The binder covers a broad, mostly helical face of its target, a DUF892 family protein from Candidatus Micrarchaeota (possibly a single domain of it). Leucine, methionine and aromatic side chains make much of this surface greasy, with charged residues scattered among them.

The target sequence is: MHRVETGKQEGIREDIMDMQQKEMKKFYGELQQNLADRKGNFKGLIVGLGRKLEHKGIDESRFADFLCKEVGSELNLMLKQIKKEWVDALEHAEDLGEVSRARDGVTKKAGIIDLMAKRGRDILAVAYCLNDAHIGKGGVADLFSKMSEVEADITFKRARKDADKHIEKLVKDEVSGVYEKIAFGV

The starting design, a 63-residue minibinder with two helices joined by a loop, is: MLTEEEKKIAEEFKKSLLVIFGEQFEQFQKDLDKTDLSPEEKKEAEMRFLKLLIRLFKYFTKE

Predicted structure:
């Protein structure tokens, strides 16, 4: 048995370096499994969000702000890293070629932030479905638990279409300052 | 202790989050495929977005 596990010994030496990657691989597998089913239960989503907000004492109007803050916090971390990289590159550049390459690298990373903000917008649509429906605290879970899954799905999809336009503006405002700071310098 | 209905709601909630997050991650990958980023840059971007999704998922399912 131990002789057969030589390859596992090599994998063990990499465990410490890959612990965060193992959690991400497991979560990604869960995403793919549920995405393959493509059978999201919007009734369950809305009821579960209502229960969670009730437990935390957060009304639905603040839920959208909370999600915007969480997405914005991640984007701000990336922005700080990009600004540090840009400042460090300017400080150590020996010629204009090094400055130009650093600007190109920062611009590419800012493009990634824009893509994340765009996809973050669609995640935020869930929060605005609750706001747009004017579903009260505690009432969210009770109201939607009485609907059929088909009724809840239709209600959710209608609210999401209305929320997409509103959320697009909010996310764009959150990200717009990032591009101006990169374009106009430190 | 959770009732049977509460357990069902919790499971439906988790599945719905995973579907929504999965849809957004799939679209993010498609967005990255349209860029001229290197494979290493695309992988880094995917990992950053996945970290955000994990943090949000833990927040909403932690109990």
């Amino acid at each position: 048995m131990h002789r057969v596990e030589t390859g596992k010994q090599e994998g063990i030496r990499e465990d410490i370096m890959d612990m965060q990657q193992k959690e991400m691989k497991k979560f990604y597998g869960e995403l793919q499994q549920n995405l393959a089913d493509r059978k999201g239960n919007f009734k369950g989503l809305i009821v579960g969000l209502g229960r969670k907000l009730e437990h935390k004492g957060i009304d639905e109007s603040r839920f959208a702000d909370f999600l915007c803050k969480e997405v914005g916090s991640e984007l701000n971390l990336m922005l700080k890293q990009i600004k540090k990289e840009w400042v460090d590159a300017l400080e150590h550049a020996e010629d204009l070629g090094e400055v130009s390459r650093a600007r190109d690298g920062v611009t590419k990373k800012a493009g990634i932030i824009d893509l994340m903000a765009k996809r973050g917008r669609d995640i935020l649509a869930v929060a605005y479905c609750l706001n747009d429906a004017h579903i009260g605290k505690g009432g969210v879970a009770d109201l939607f638990s009485k609907m059929s899954e088909v009724e809840a799905d239709i209600t959710f999809k209608r609210a999401r279409k209305d929320a997409d336009k509103h959320i697009e503006k909010l996310v764009k405002d959150e990200v717009s300052g990032v591009y101006e700071k990169i374009a106009f310098g430190v | 202790m959770l009732t049977e209905e509460e357990k069902k709601i919790a499971e439906e909630f988790k599945k719905s989050l995973l579907v929504i997050f999965g849809e957004q991650f799939e679209q993010f990958q498609k967005d990255l495929d349209k860029t001229d980023l290197s494979p290493e840059e695309k992988k880094e971007a995917e990992m950053r977005f996945l970290k955000l999704l994990i943090r949000l998922f833990k927040y909403f399912t932690k109990e």

Every structure and binding effect described here is computed, not measured. Each round makes its swaps in the baseline, the best binder up to that point.

Carrying Ile9→Met/Ile54→Met, the binder is predicted to attach more firmly. On the first helix, Ile9 has no lasting contact, whereas the longer methionine reaches target Arg51. On the second, Met54 lies against target Glu23, Met24 and Phe27, as the isoleucine does. Extra reach or a more adaptable fit could each explain the gain, and both swaps enter the baseline.

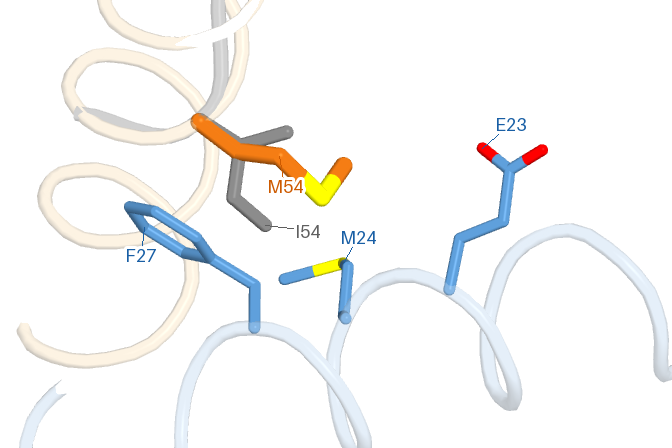
Ile54→Met beside target Glu23, Met24 and Phe27, with the old side chain gray, the new one orange and the target's residues blue. In every panel, a dashed line is a polar contact in that particular model; the description keeps to bonds found in a majority of the models.

With Val19→Thr/Gln24→Asn, the modelled hold is neither tighter nor looser. Val19 rests against target Asn34 and Arg38; threonine, similar in shape but polar, hydrogen-bonds to Asn34 and the Arg38 backbone and meets Lys39 and Gly40. Binder residue 24 stays against target Asp122. The new bonds may only repay the cost of taking a hydroxyl out of water. The baseline stands.

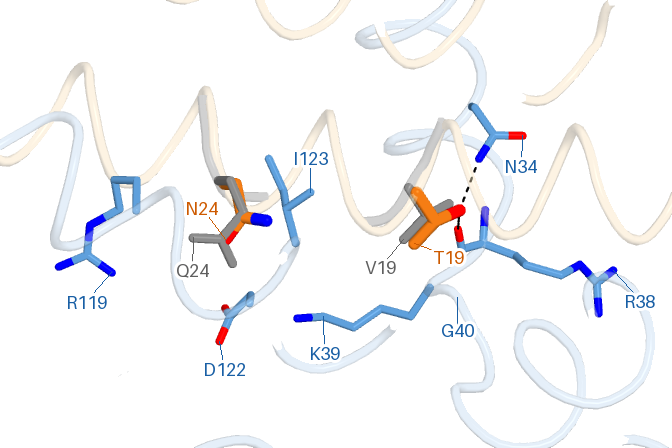
Val19→Thr and Gln24→Asn, with target Asn34, Arg38, Lys39, Gly40, Arg119, Asp122 and Ile123.

Predicted binding with Gln24→Asn/Phe49→Trp improves greatly. On the second helix, tryptophan keeps the phenylalanine's contacts with target Met116 and Arg119 and extends to Gly120, where the absence of a side chain plausibly leaves room for a larger ring. Asn24 now leaves target Asp122, hydrogen-bonds to the Arg119 backbone and meets Ile123, while binder Arg48 gains target Met116. Asparagine brought no net gain alongside Thr19, so I suspect the tryptophan or the combination. Both swaps are kept.

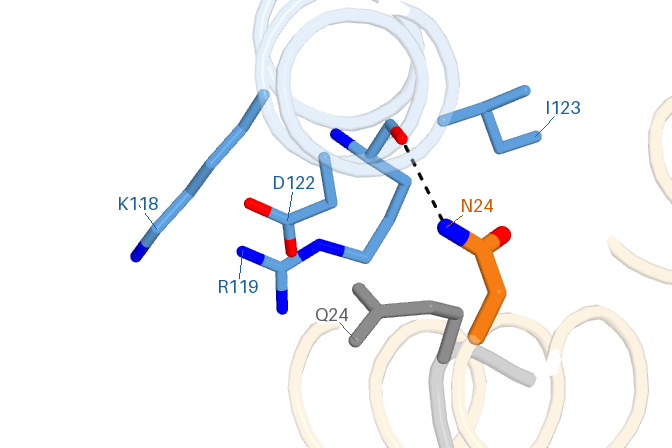
Gln24→Asn among target Lys118, Arg119, Asp122 and Ile123.

Given Gln27→Arg/Phe28→Val, the binder is expected to attach less firmly. Arg27 still leans on target Arg119 and gains a salt bridge to Asp122, but it brings positive charge close to Arg119 and Arg160. Phe28 spans target Leu115, Met116 and Arg119, while the small valine reaches only Arg119. Repulsion and lost hydrophobic cover are both plausible costs, and the pair is dropped.

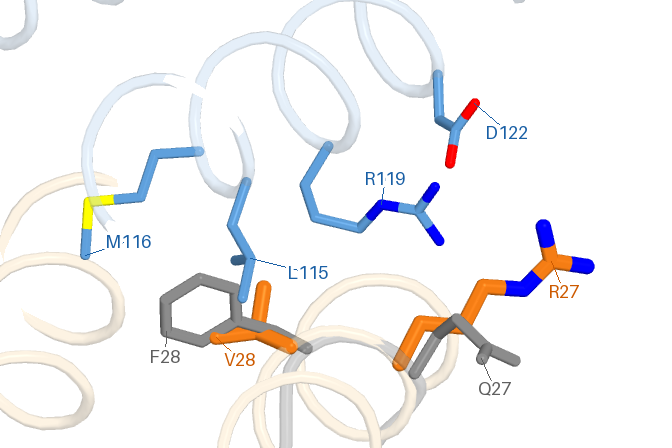
Gln27→Arg and Phe28→Val, with target Leu115, Met116, Arg119 and Asp122.

The swaps Val19→Leu/Leu52→Ile loosen the predicted hold. Leu19 trades the valine's contacts with target Asn34 and Leu45 for Gly40. On the second helix, Ile52 keeps target Glu74 but loses Glu70 and Val71. Both sites remain hydrophobic, so shape is the likely issue, with the branch point moving in each side chain. Neither swap is retained.

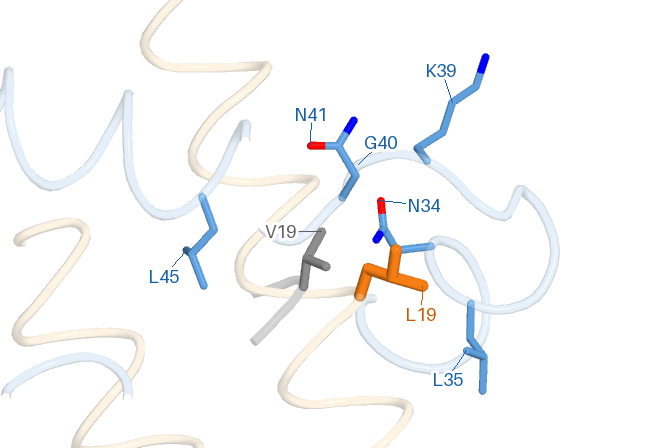
Val19→Leu near target Asn34, Leu35, Lys39, Gly40, Asn41 and Leu45.

Computed binding with Met9→Ile/Gly22→Ala/Met54→Pro worsens sharply. In the baseline, Met9 meets target His55, Gly22 grazes Leu31 and Leu35, and Met54 covers Glu23, Met24 and Phe27. The variant cannot be placed reliably, so there are no new contacts to read. Proline, lacking the amide hydrogen a helix needs, is an obvious suspect, though the other swaps may contribute. All are discarded.

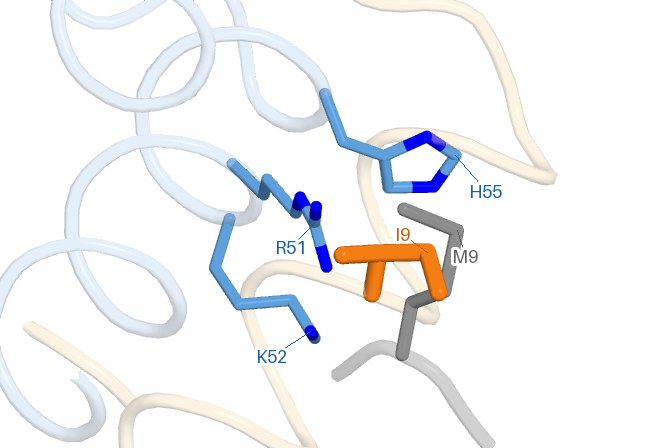
Met9→Ile near target Arg51, Lys52 and His55, with the variant laid onto the earlier design's pose.

Carrying Lys8→Glu/Tyr59→Lys/Phe60→Leu, the binder should attach more firmly, according to the prediction. Near the end of the second helix, Lys59 preserves the tyrosine's contact with target Phe66 and adds a salt bridge to Glu70. Lysine suits such a spot, offering a hydrocarbon stem to the ring and a charged tip to the acid. Leu60 keeps target Phe63 and Phe66 but gives up Leu67, and binder Arg48 gains a hydrogen bond to target Gln81. Binder residue 8 has no persistent contact in either form. The salt bridge is an attractive explanation, but the swaps are untested separately, and all three join the baseline.

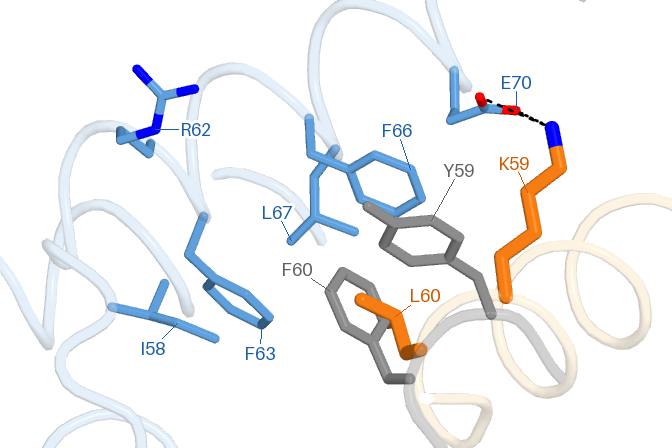
Tyr59→Lys and Phe60→Leu, with target Ile58, Arg62, Phe63, Phe66, Leu67 and Glu70.

Under Glu26→Ile/Asp31→Glu, the modelled hold is looser. Ile26 meets target Leu35 just as the glutamate does. Asp31 sits against target Leu115 and pairs with Arg119, but Glu31, one carbon longer, only brushes them, suggesting that this salt bridge depends on length as well as charge. Binder Met9 and Glu12 also lose target Arg51. The baseline is unchanged.

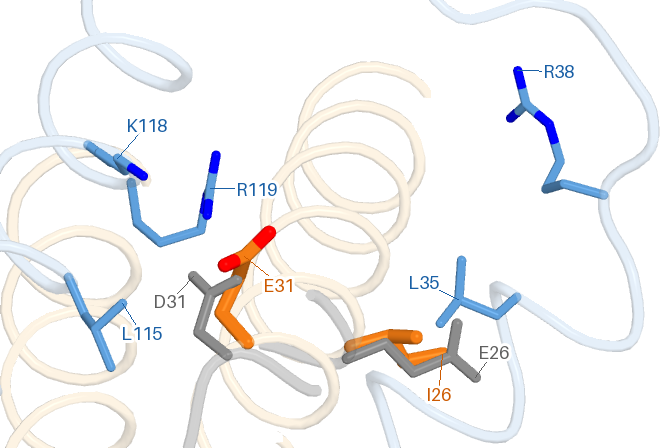
Glu26→Ile and Asp31→Glu, with target Leu35, Arg38, Leu115, Lys118 and Arg119.

Predicted binding with Leu37→Asn/Lys59→Arg worsens. In the binder's loop, Asn37 keeps the leucine's contacts with target Lys108 and Ile112 and adds a hydrogen bond to the Lys108 backbone, though an amide is probably a poorer neighbor for isoleucine. Arg59 has the same partners as lysine. Farther off, binder Glu12, Phe13 and Phe21 lose target Arg51, Leu53 and Ile123, respectively. The swaps are set aside.

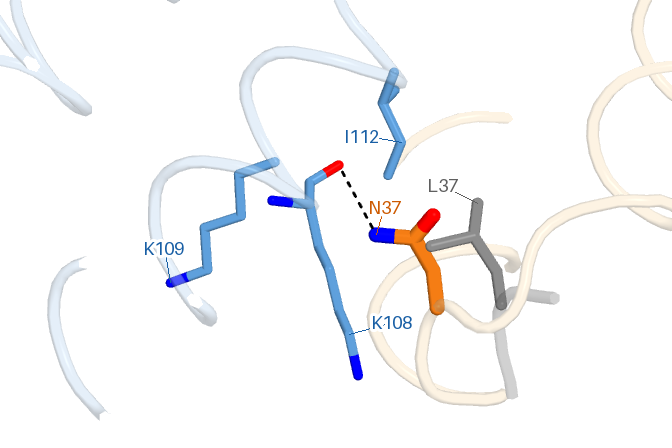
Leu37→Asn beside target Lys108, Lys109 and Ile112.

Bearing Gly22→Ala/Trp49→Met, the binder is expected to attach far less firmly. Met49 holds target Met116 and Arg119 but no longer reaches Gly120, consistent with that site favoring a broad ring. Ala22 presses against target Leu31 and Leu35, which glycine only skims. Its methyl may act as a wedge, since binder Glu12, Phe13 and Ser16 on the same helix all lose contacts. Either swap could be responsible, and neither is kept.

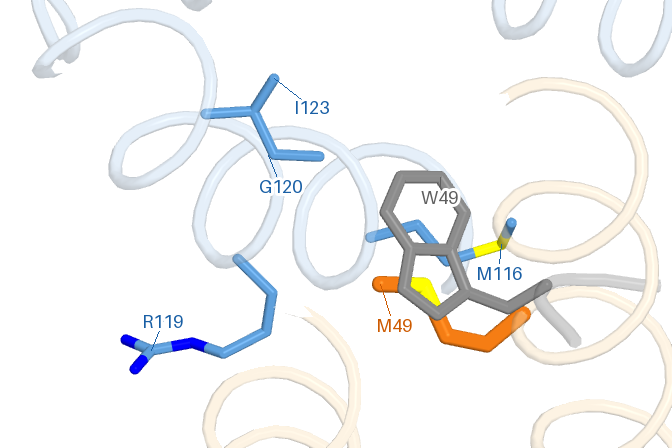
Trp49→Met with target Met116, Arg119, Gly120 and Ile123.

With Leu18→Arg/Glu23→Lys/Glu26→Pro, the computed hold is much looser. No dependable placement emerges, so only the old contacts can guide us. Leu18 nestles among target Phe27, Glu30, Leu31 and Asn34, a partly greasy site awkward for a charge. Binder Glu23 pairs with target Arg38, which lysine would repel, and proline replaces a helical residue lying against target Leu35. Any of these could do harm, and the baseline stays.

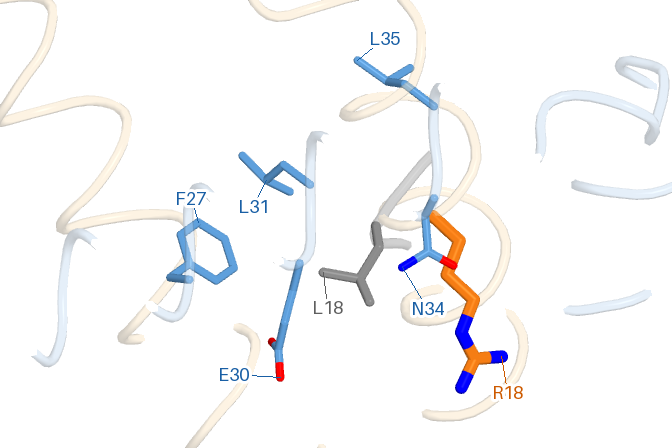
Leu18→Arg near target Phe27, Glu30, Leu31, Asn34 and Leu35, with the variant laid onto the earlier design's pose.

Binding with Lys51→Asn/Met54→Leu is predicted to worsen. Asn51 still meets target Met24, and Leu54 still meets Glu23, Met24 and Phe27, so the local contacts do not explain the result. The losses appear on the other helix, where binder Glu12 parts from target Arg51 and binder Ser16 from target Leu45 and Leu49. This pair is also left behind.

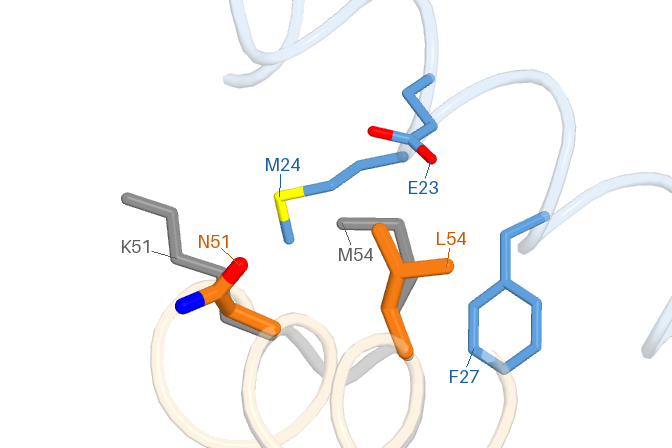
Lys51→Asn and Met54→Leu, with target Glu23, Met24 and Phe27.

Carrying Leu18→Ile/Glu41→Gln/Leu53→Val, the modelled binder attaches much less firmly. Ile18 retains target Glu30, Leu31 and Asn34 but loses Phe27, while Val53 still touches that ring with a smaller side chain. Neutral Gln41 forfeits the glutamate's salt bridge to target Lys108. Thinner cover over Phe27 and a missing charge pair probably add up, and binder Glu6, Glu12 and Ser16 lose contacts too. None of the swaps goes forward.

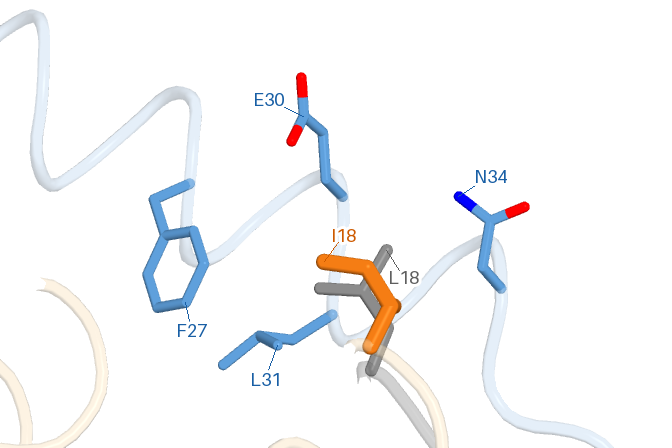
Leu18→Ile among target Phe27, Glu30, Leu31 and Asn34.

The pair Leu50→Met/Met54→Tyr loosens the expected hold. Met50 adds target Leu31 to the leucine's partners, Met24, Phe27 and Tyr28. Tyr54 stays against target Met24 and Phe27 and now hydrogen-bonds to Glu23. Locally this looks like a gain, but binder Phe13 and Ser16 lose contacts, perhaps because the longer and bulkier side chains shift how the binder sits. The baseline remains.

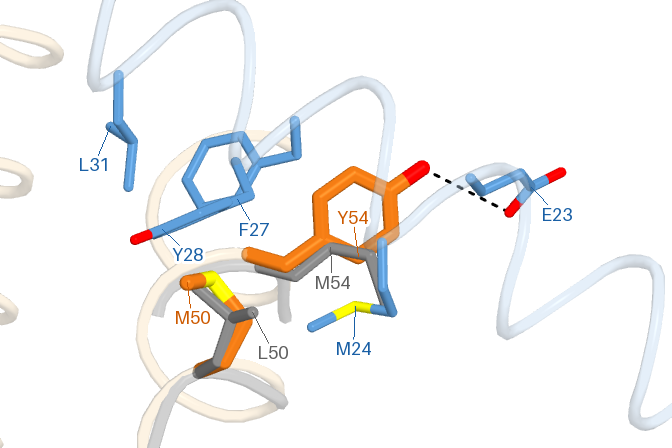
Leu50→Met and Met54→Tyr, with target Glu23, Met24, Phe27, Tyr28 and Leu31.

Predicted binding with Lys51→Phe/Lys59→Arg worsens greatly. Phe51 keeps the contact with target Met24, and Arg59 keeps Phe66 and the salt bridge to Glu70. Binder Arg48 loses its hydrogen bond to target Gln81, which hardly accounts for so large a drop. Both lysines stay.

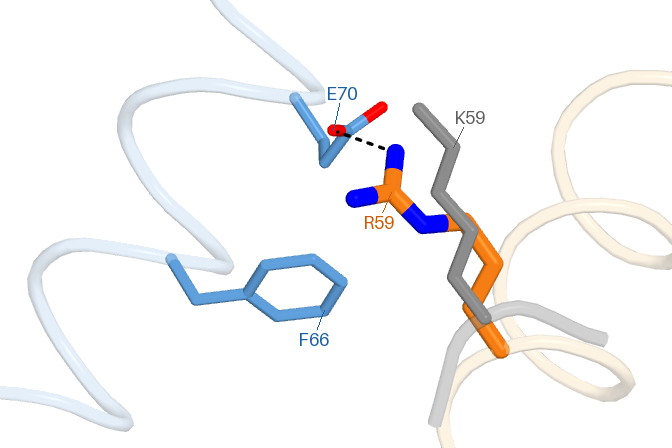
Lys59→Arg beside target Phe66 and Glu70.

With Phe21→Leu/Gln29→Ala/Lys58→Leu, the binder is computed to attach less firmly. Leu21 gives up the phenylalanine's contact with target Ile123 and only grazes Phe27 and Leu31. Ala29 loses a faint contact with target Tyr28, and Leu58 cannot replace the lysine's salt bridge to target Glu23. Each swap removes something, and new contacts by binder Glu12 and Val19 apparently fail to compensate. These swaps are dropped.

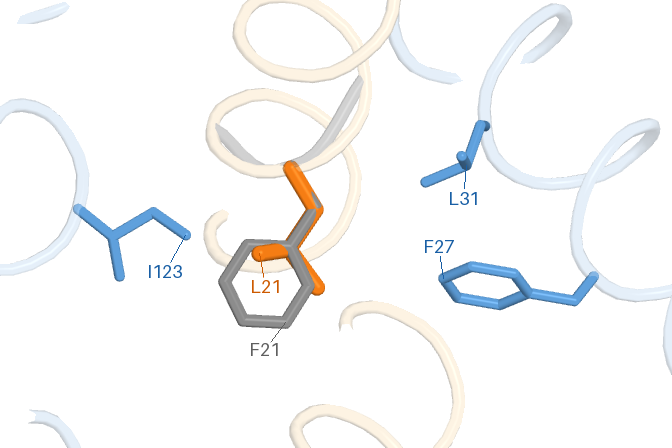
Phe21→Leu with target Phe27, Leu31 and Ile123.

The best design overall is the baseline from the seventh round, carrying Lys8→Glu/Ile9→Met/Gln24→Asn/Phe49→Trp/Ile54→Met/Tyr59→Lys/Phe60→Leu. It is predicted to bind far better than the start, with a confidently modelled interface.

Its sequence is: MLTEEEKEMAEEFKKSLLVIFGENFEQFQKDLDKTDLSPEEKKEAEMRWLKLLMRLFKKLTKE

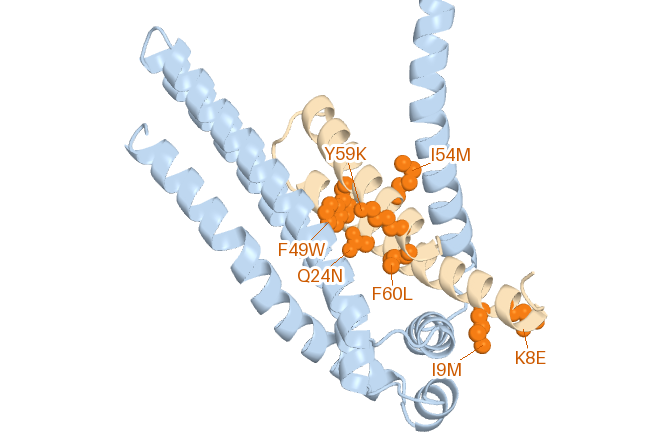
The whole final complex, with the target pale blue, the binder pale orange and the side chains that differ from the start as orange spheres.

For this target, the predictions favor well-fitted hydrophobic side chains bordered by complementary charges, although individual preferences are inferred from swaps made in groups. Around target Met116, Arg119 and Ile123, they favor large rings at binder positions 21, 28 and 49, particularly tryptophan at 49, with Asn24 bonding to the target backbone. Around target Met24 and Phe27, they favor binder Leu18, Leu50, Leu53 and a flexible Met54. Binder Met9 reaches target Arg51 and His55, while Phe13, Ser16 and Val19 cover the patch around target Leu45 and Leu49.

The favored charge pairs join binder Asp31 to target Arg119, binder Glu41 to target Lys108, binder Glu23 to target Arg38, and binder Lys58 and Lys59 to target Glu23 and Glu70. The models argue against proline within the helices, added positive charge near target Arg119 or Arg38, and shrinking the central rings. They also urge caution with seemingly mild changes, such as alanine for binder Gly22, glutamate for Asp31 or arginine for Lys59, since every variant carrying one of these is predicted to bind less well.